Biochemist: Which surface of the bacterial 2-iminobutanoate/2-iminopropanoate deaminase does this 93-residue minibinder cover?

The target is: MKKTDTKNAPAAIGPYSQAVEANGFLFTSGQIPLSPKTMQIVEGGIEAQTEQVIQNLREVLAESHISFEQTVKTTCYLANIDDFEKFNRIYEKYFTEKPARSCISVKALPENVLCEIDLVATLA

The starting binder is: GSYDEEENEIRVKQEGDRSRVIAYVPPEDAEAVFKGLRRQAKWNMRYQGLREVDIEIIRREDGRVLVKAHMYVDENGEIHEEIEFFNGFRAPR

Modelled complex:
């Protein structure tokens, strides 16, 4: 199994990888709205944070030479379900192939961020 | 050419039960990057099973160390930090 470690996405500090390739699929860890350059949560609300999460995922996918078009499943976590419509407006610009999706709200997210996304993609 | 200024680089290496994080940054980013790494480490110590980490912030331009931090979780679950600053770099507030 190949483990993803790109400097273009937030560093994985702890017992996990940014992503793992196995059996023709890529499985990512959840991404939160950290800038990989500064390791700071980006400023702005749910829309800015969703953009950063998606850019972090883009960089993880790029390390495997794939794009969002190869995504088969996303799991989306929101701090507040009332953010869903704003979240979705950003999300739908990037996940145009309409992968399977779970989107739920949770009690808390790391560093009190507003959203987190992980995904599974097929490898080309 | 387009040899733009190199972006910040953060490397993580797992060494047994200890993670080592090394960040190569321009000096103007050093405080922010250290604060972010320290905060992420604390979260991961509380909730993700990280037990020990070394963080080094290195000035990209000349390779000199600006910050060394050693962080760990003791047997009571308390987080401890030993932070040293070098080469004229000052503690963040």
């Amino acid at each position: 199994m190949k483990k993803t470690d790109t400097k273009n996405a937030p560093a994985a500090i702890g017992p996990y990888s940014q992503a793992v390739e196995a059996n023709g699929f890529l499985f990512t860890s959840g991404q939160i709205p950290l800038s990989p350059k500064t390791m700071q949560i980006v400023e702005g609300g749910i829309e800015a944070q969703t953009e950063q999460v998606i850019q972090n995922l883009r960089e993880v996918l790029a390390e495997s030479h794939i794009s969002f078009e190869q995504t088969v499943k996303t799991t989306c976590y929101l701090a507040n379900i009332d953010d869903f419509e704003k979240f979705n407006r950003i999300y739908e610009k990037y996940f145009t192939e309409k992968p399977a999706r779970s989107c739920i709200s949770v009690k808390a997210l790391p560093e009190n961020v507003l959203c987190e996304i992980d995904l599974v993609a097929t490898l080309a | 050419g387009s040899y733009d200024e190199e972006e910040n680089e953060i490397r993580v290496k797992q060494e047994g039960d200890r993670s080592r994080v090394i960040a190569y940054v321009p000096p103007e980013d050093a405080e922010a990057v250290f604060k972010g790494l320290r905060r992420q480490a604390k979260w991961n110590m509380r909730y993700q099973g990280l037990r020990e980490v070394d963080i080094e912030i290195i000035r990209r331009e000349d390779g000199r160390v600006l910050v060394k931090a050693h962080m760990y979780v003791d047997e009571n679950g308390e987080i401890h930090e030993e932070i040293e600053f070098f080469n004229g770099f000052r503690a963040p507030r």

Structural biologist: It covers a patch of target loops, around Lys7 to Gly14, Lys37 to Gln40 and Leu109 to Glu111, mainly using its first strand and first helix. All structures and effects on binding here are computed estimates, presumably reasonable but not measured.

Biochemist: Take each step against the parent, the best binder so far. What does proline in place of Asn8 do?

Structural biologist: Predicted affinity is about the same, so the parent stays. This loop residue loses its hydrogen bond to the backbone of target Lys37 but still rests against that residue, suggesting the bond is dispensable here.

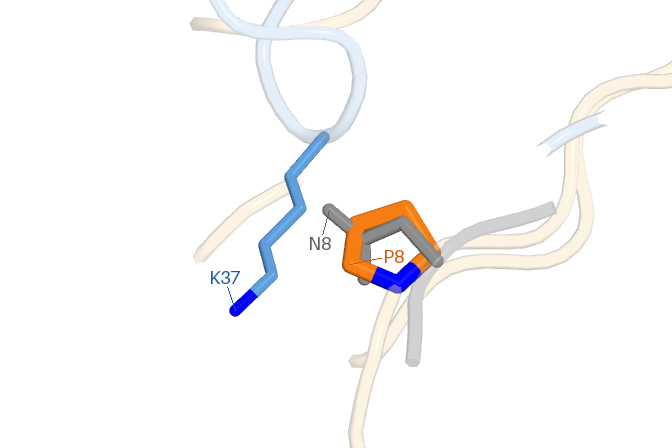
Proline in place of Asn8 near target Lys37, with the old side chain gray, the new one orange and the target blue. Each close-up shows one of several predicted models, with close polar atoms joined by dashes; the text goes by what most predictions agree on, which may be fewer bonds.

Biochemist: What about leucine in place of Arg39, glycine in place of Gln40 and alanine in place of Leu50, all in the binder?

Structural biologist: Predicted affinity is lower, with no reliable placement of the binder. In the parent's helix, Arg39 forms a salt bridge with target Glu111 and Gln40 touches target Ile13, while loop residue Leu50 meets target Gly14. Any of these losses could matter.

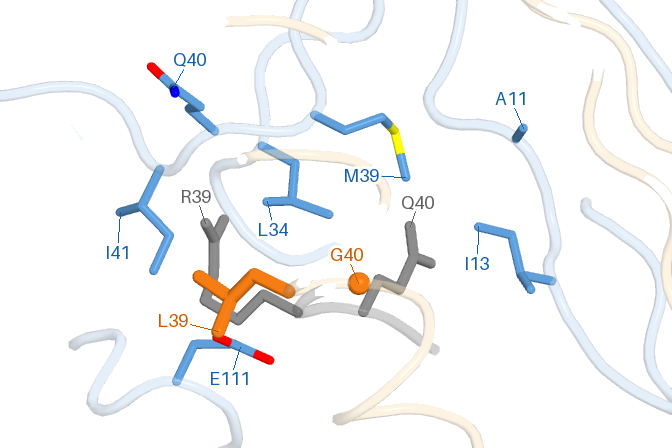
Leucine in place of Arg39 and glycine in place of Gln40, near target Ile13, Met39 and Glu111.

Biochemist: And threonine in place of Val33, in the helix?

Structural biologist: Predicted affinity hardly changes, and valine stays. The similarly shaped threonine keeps the contact with target Thr38, although binder Arg39 and Gln40 lose hydrogen bonds to the target backbone.

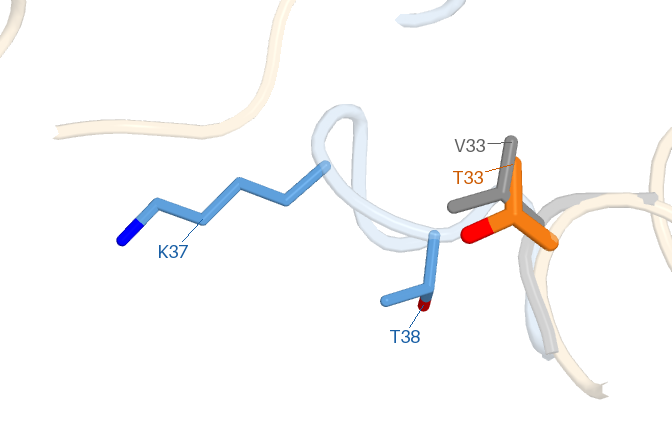
Threonine in place of Val33, near target Lys37 and Thr38.

Biochemist: On the first strand, alanine in place of Val12?

Structural biologist: Predicted affinity is higher, making this the parent. Valine touches target Ala11, whereas alanine meets target Ile13. Binder Ser19 gains a hydrogen bond to the backbone of target Gly14, though binder Arg39 and Gln40 lose their bonds to the target backbone. A smaller side chain may let this loop settle better.

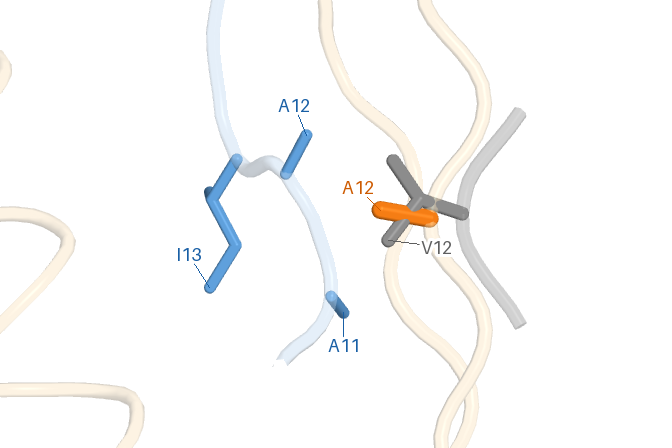
Alanine in place of Val12, near target Ala11, Ala12 and Ile13.

Biochemist: How does aspartate in place of Asn8 fare?

Structural biologist: It lowers predicted affinity. The backbone hydrogen bond and most of the packing with target Lys37 disappear, so a negative charge near that lysine apparently offers no compensation.

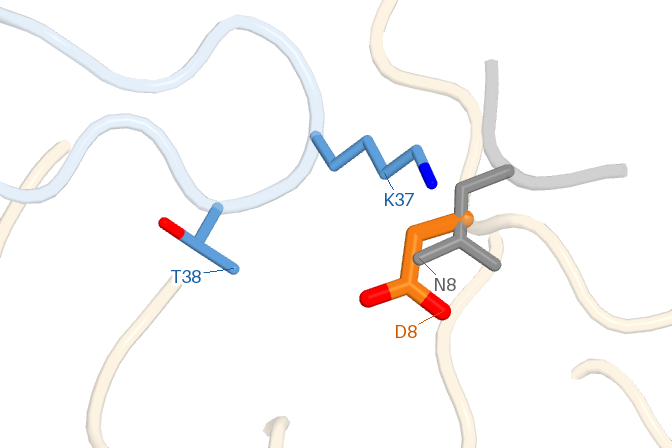
Aspartate in place of Asn8, near target Lys37 and Thr38.

Biochemist: Tryptophan in place of Ile10?

Structural biologist: Predicted affinity is far lower, and the binding arrangement becomes uncertain. The strand's isoleucine fits against target Lys37 and Met39, where a bulky indole probably lacks room.

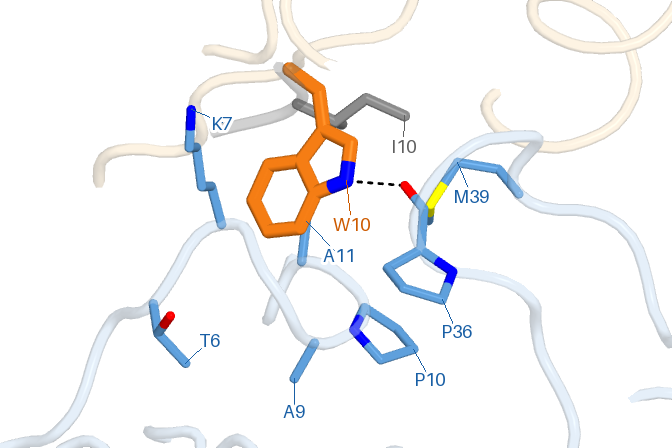
Tryptophan in place of Ile10, near target Ala11, Pro36 and Met39.

Biochemist: Suppose we combine leucine in place of Glu5, methionine in place of Arg11 and tyrosine in place of Gln48.

Structural biologist: The combination has lower predicted affinity. Position 5 loses a marginal contact with target Lys37, and position 11 leaves target Lys7. Tyrosine lies against target Pro15, which glutamine only grazes. Hydrogen bonds also rearrange elsewhere, and no single substitution can be blamed.

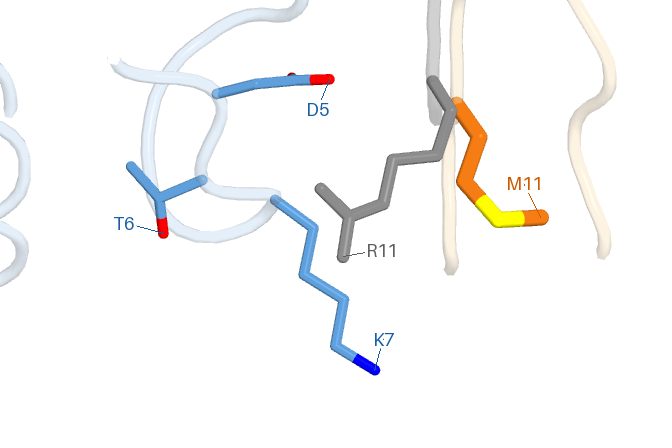
Methionine in place of Arg11, near target Asp5 and Lys7.

Biochemist: What of aspartate in place of Glu6, leucine in place of Asn8 and lysine in place of Ala32?

Structural biologist: Predicted affinity is lower. Leucine touches target Lys37 and Thr38 but lacks the parent's backbone hydrogen bond to the former. Position 6 loses its faint contact, position 32 keeps its hold on target Gln40, and binder Leu50 leaves target Gly14. Their contributions cannot be separated.

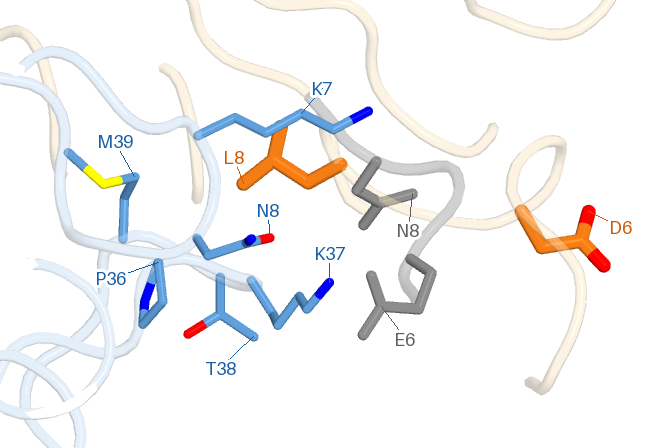
Leucine in place of Asn8 and aspartate in place of Glu6, near target Lys7, Lys37 and Thr38.

Biochemist: And lysine in place of Arg11, alone?

Structural biologist: Predicted affinity is lower despite the conserved charge. Arginine lies against target Lys7, while lysine finds no lasting contact. Arginine's reach and flat guanidinium group may be what count.

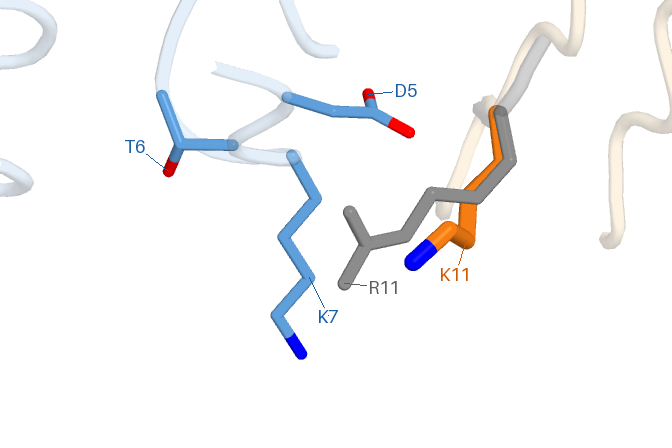
Lysine in place of Arg11, near target Asp5 and Lys7.

Biochemist: In the helix, tyrosine in place of Leu37?

Structural biologist: That gives far lower predicted affinity and no dependable pose. Leucine nestles against target Met39, and a larger, rigid ring plausibly crowds that spot.

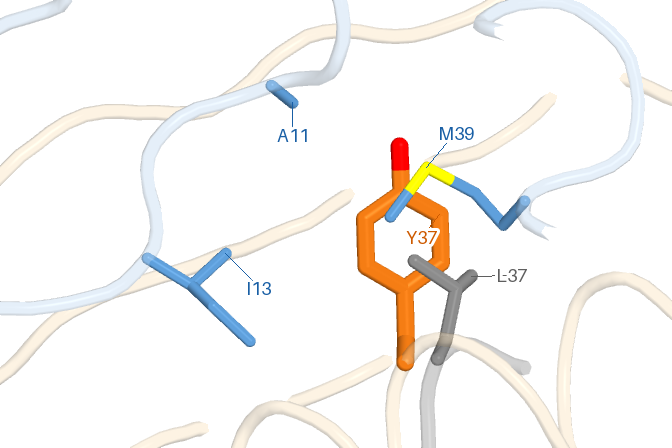
Tyrosine in place of Leu37, near target Ala11, Ile13 and Met39.

Biochemist: What happens with isoleucine in place of the binder's Ala12?

Structural biologist: Predicted affinity is lower. Isoleucine touches target Ala11 as well as Ile13, and polar contacts appear elsewhere, but binder Asn8 loses its backbone bond to target Lys37. As with valine, branched bulk seems to fit less well than alanine.

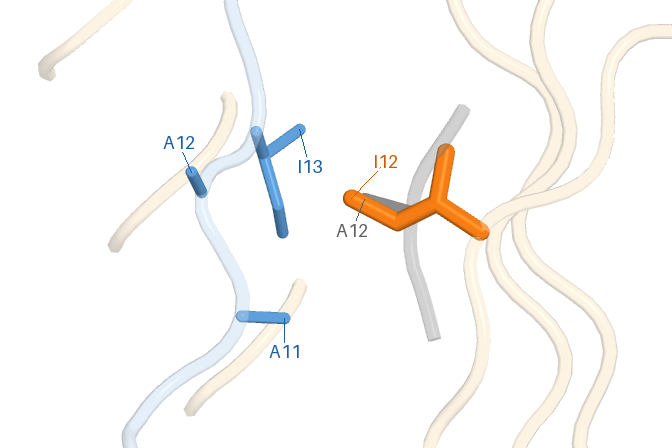
Isoleucine in place of binder Ala12, near target Ala11, Ala12 and Ile13.

Biochemist: Asparagine in place of Gly36?

Structural biologist: Predicted affinity is higher, and the substitution is carried forward. Glycine scarcely reaches target Met39 and Gln40. Asparagine contacts both and hydrogen-bonds to the backbone of target Thr38. Filling this space beside the helix seems to outweigh binder Ala32 losing its hold on target Gln40.

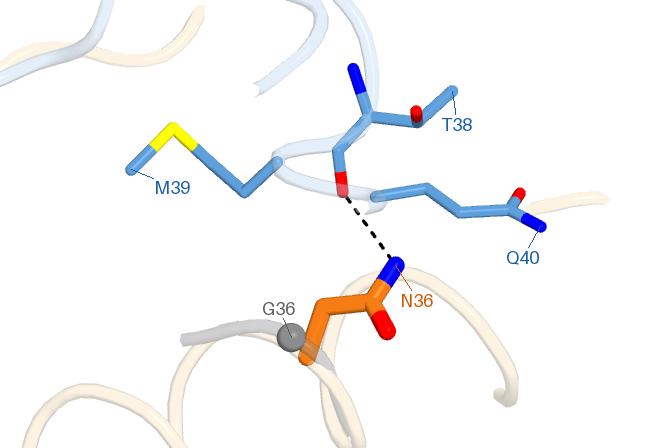
Asparagine in place of Gly36, near target Thr38, Met39 and Gln40.

Biochemist: How about glutamine in place of Ile10?

Structural biologist: Predicted affinity is far lower, with no trustworthy docking. The parent's isoleucine contacts target Lys37, Thr38 and Met39. Taken with tryptophan, this suggests the site needs both nonpolar character and moderate size.

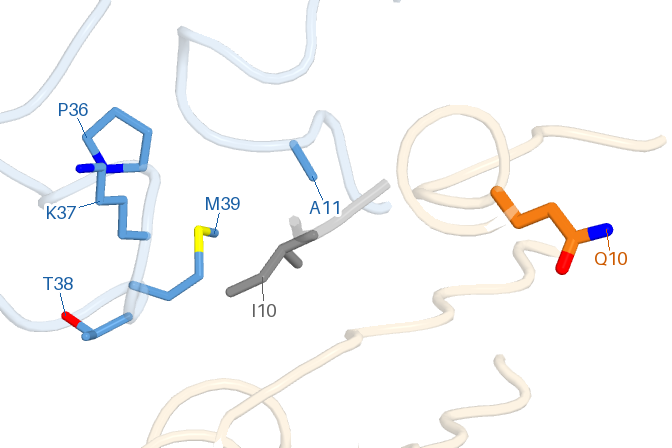
Glutamine in place of Ile10, laid onto the parent's pose, near target Lys37, Thr38 and Met39.

Biochemist: Then leucine in place of Arg11, lysine in place of Gln14 and alanine in place of Arg39?

Structural biologist: Together they lower predicted affinity. Lysine bonds to the backbone of target Ala12, in a loop that glutamine only skims. However, the arginines' salt bridges to target Asp5 and Glu111 both vanish, which may outweigh that gain.

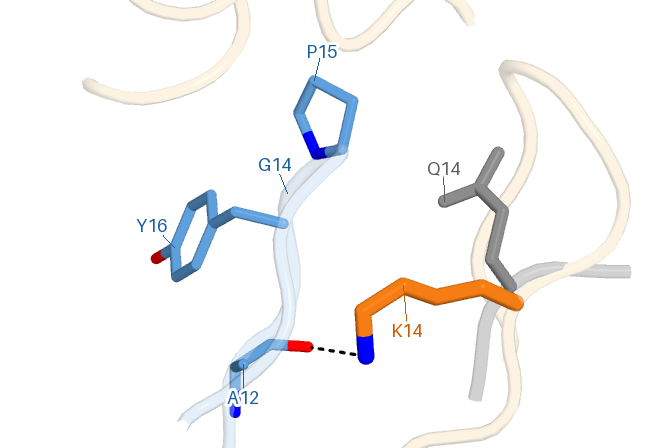
Lysine in place of Gln14, near target Ala12, Gly14 and Tyr16.

Biochemist: Leucine in place of Trp43?

Structural biologist: Predicted affinity is essentially unchanged, so tryptophan stays. This helix position trades contact with target Pro110 for target Glu111, suggesting the large ring is not essential.

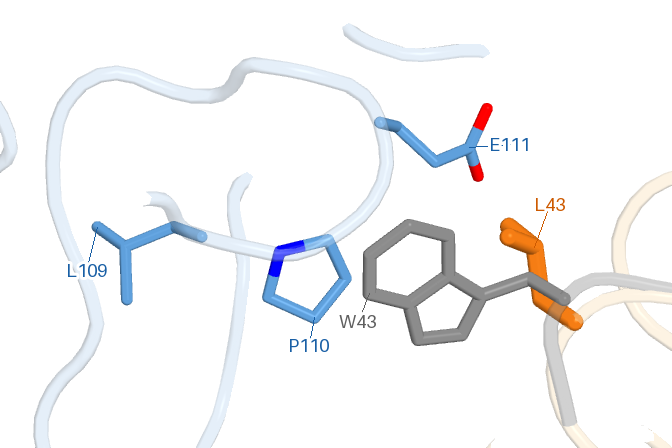
Leucine in place of Trp43, near target Leu109, Pro110 and Glu111.

Biochemist: What about aspartate in place of Glu6, valine in place of Ala12 and glycine in place of Asn36 in the binder?

Structural biologist: Predicted affinity is far lower. Position 6 stays out of steady contact, valine returns to target Ala11, and glycine gives up the bond to target Thr38. Binder Ile10 and Arg11 also lose packing. Undoing two earlier gains probably explains much of the drop.

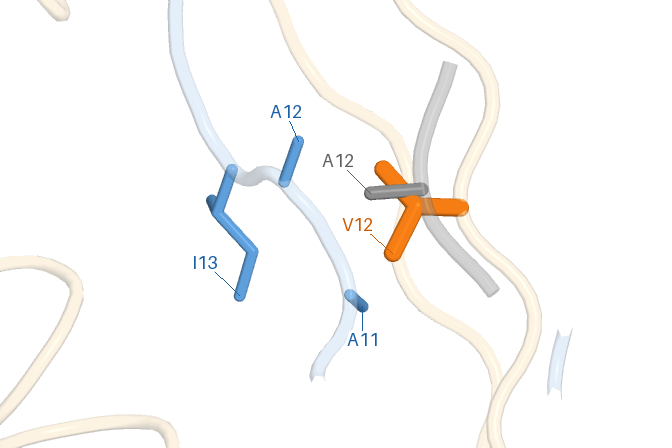
Valine in place of binder Ala12, near target Ala11, Ala12 and Ile13.

Biochemist: And asparagine in place of Gln14, glutamate in place of Asp29 and leucine in place of Ala32?

Structural biologist: Predicted affinity is higher, and all three enter the parent. Where glutamine makes only glancing contact, the shorter asparagine hydrogen-bonds to the backbone of target Ala12, Gly14 and Tyr16. From helix positions previously out of contact, leucine leans on target Thr38 and glutamate brushes it. The hydrogen bonds are an attractive explanation, but this step does not isolate them.

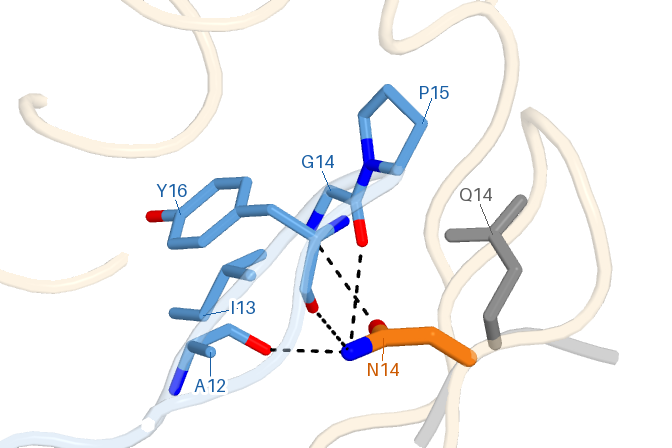
Asparagine in place of Gln14, near target Ala12, Gly14 and Tyr16.

Biochemist: What follows from serine in place of Asn14, leucine in place of Arg39 and arginine in place of Leu50?

Structural biologist: Far lower predicted affinity, with the binder's position unresolved. The step removes the amide that bonds to the target backbone and the arginine paired with target Glu111, and adds charge where leucine just reaches the target loop around Gly14. Their shares are unknown.

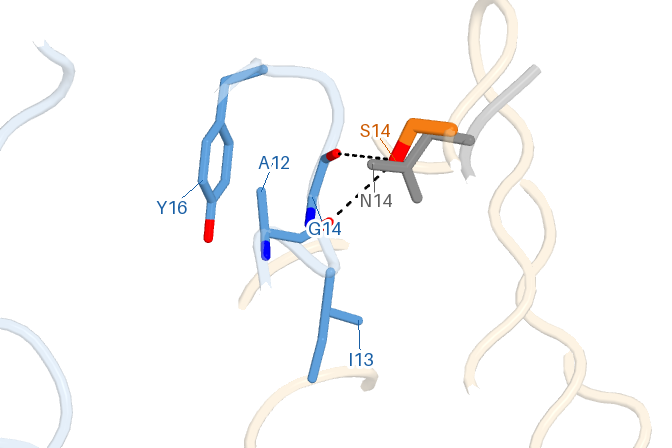
Serine in place of Asn14, near target Ala12, Gly14 and Tyr16.

Biochemist: Histidine in place of the binder's Gln40?

Structural biologist: Predicted affinity is higher, and histidine is kept. Glutamine only lightly touches the target in this parent. The ring sits against target Ile13, Met39 and Glu111 and hydrogen-bonds to that glutamate, apparently suiting a partly nonpolar, partly charged site. Binder Trp43 also gains contact with target Leu109, and binder Asn44 bonds to target Tyr16.

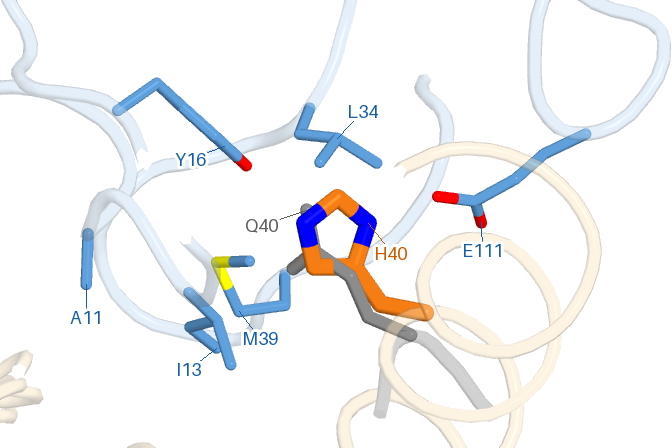
Histidine in place of binder Gln40, near target Ile13, Met39 and Glu111.

Biochemist: Which design is best overall?

Structural biologist: That one, with far higher predicted affinity than the start and a confidently modelled interface. It carries the new residues Ala12, Asn14, Glu29, Leu32, Asn36 and His40.

Its sequence is: GSYDEEENEIRAKNEGDRSRVIAYVPPEEAELVFKNLRRHAKWNMRYQGLREVDIEIIRREDGRVLVKAHMYVDENGEIHEEIEFFNGFRAPR

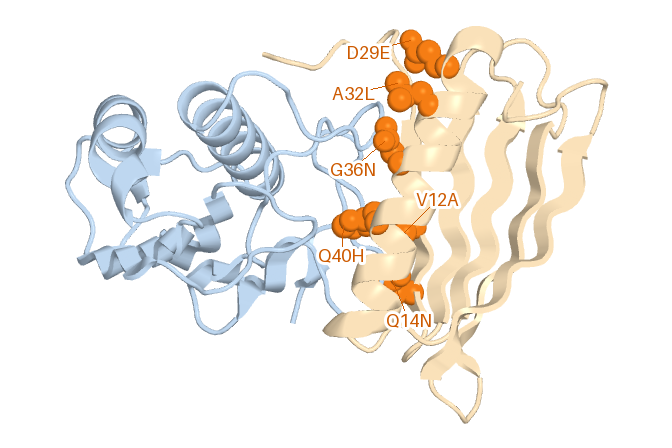
The final complex, with the target pale blue, the binder pale orange and side chains that differ from the start as orange spheres.

Biochemist: So what does this target want from a binder?

Structural biologist: The predictions favor short polar side chains that bond to its exposed loop backbone: binder Asn36 at target Thr38, and probably binder Asn14 at target Ala12 and Gly14. On the binder's strand, they favor a medium-sized nonpolar Ile10, a small Ala12, and Arg11 reaching target Asp5 and Lys7. On the helix, they favor His40 between target Ile13, Met39 and Glu111. Binder Arg39 pairs with that glutamate and looks worth keeping, though it is only ever replaced alongside other residues.

Binder positions 33 and 43 tolerate threonine and leucine, respectively, and position 8 tolerates proline. The predictions argue against aspartate at 8, tryptophan or glutamine at 10, lysine at 11, branched bulk at 12 and tyrosine at 37.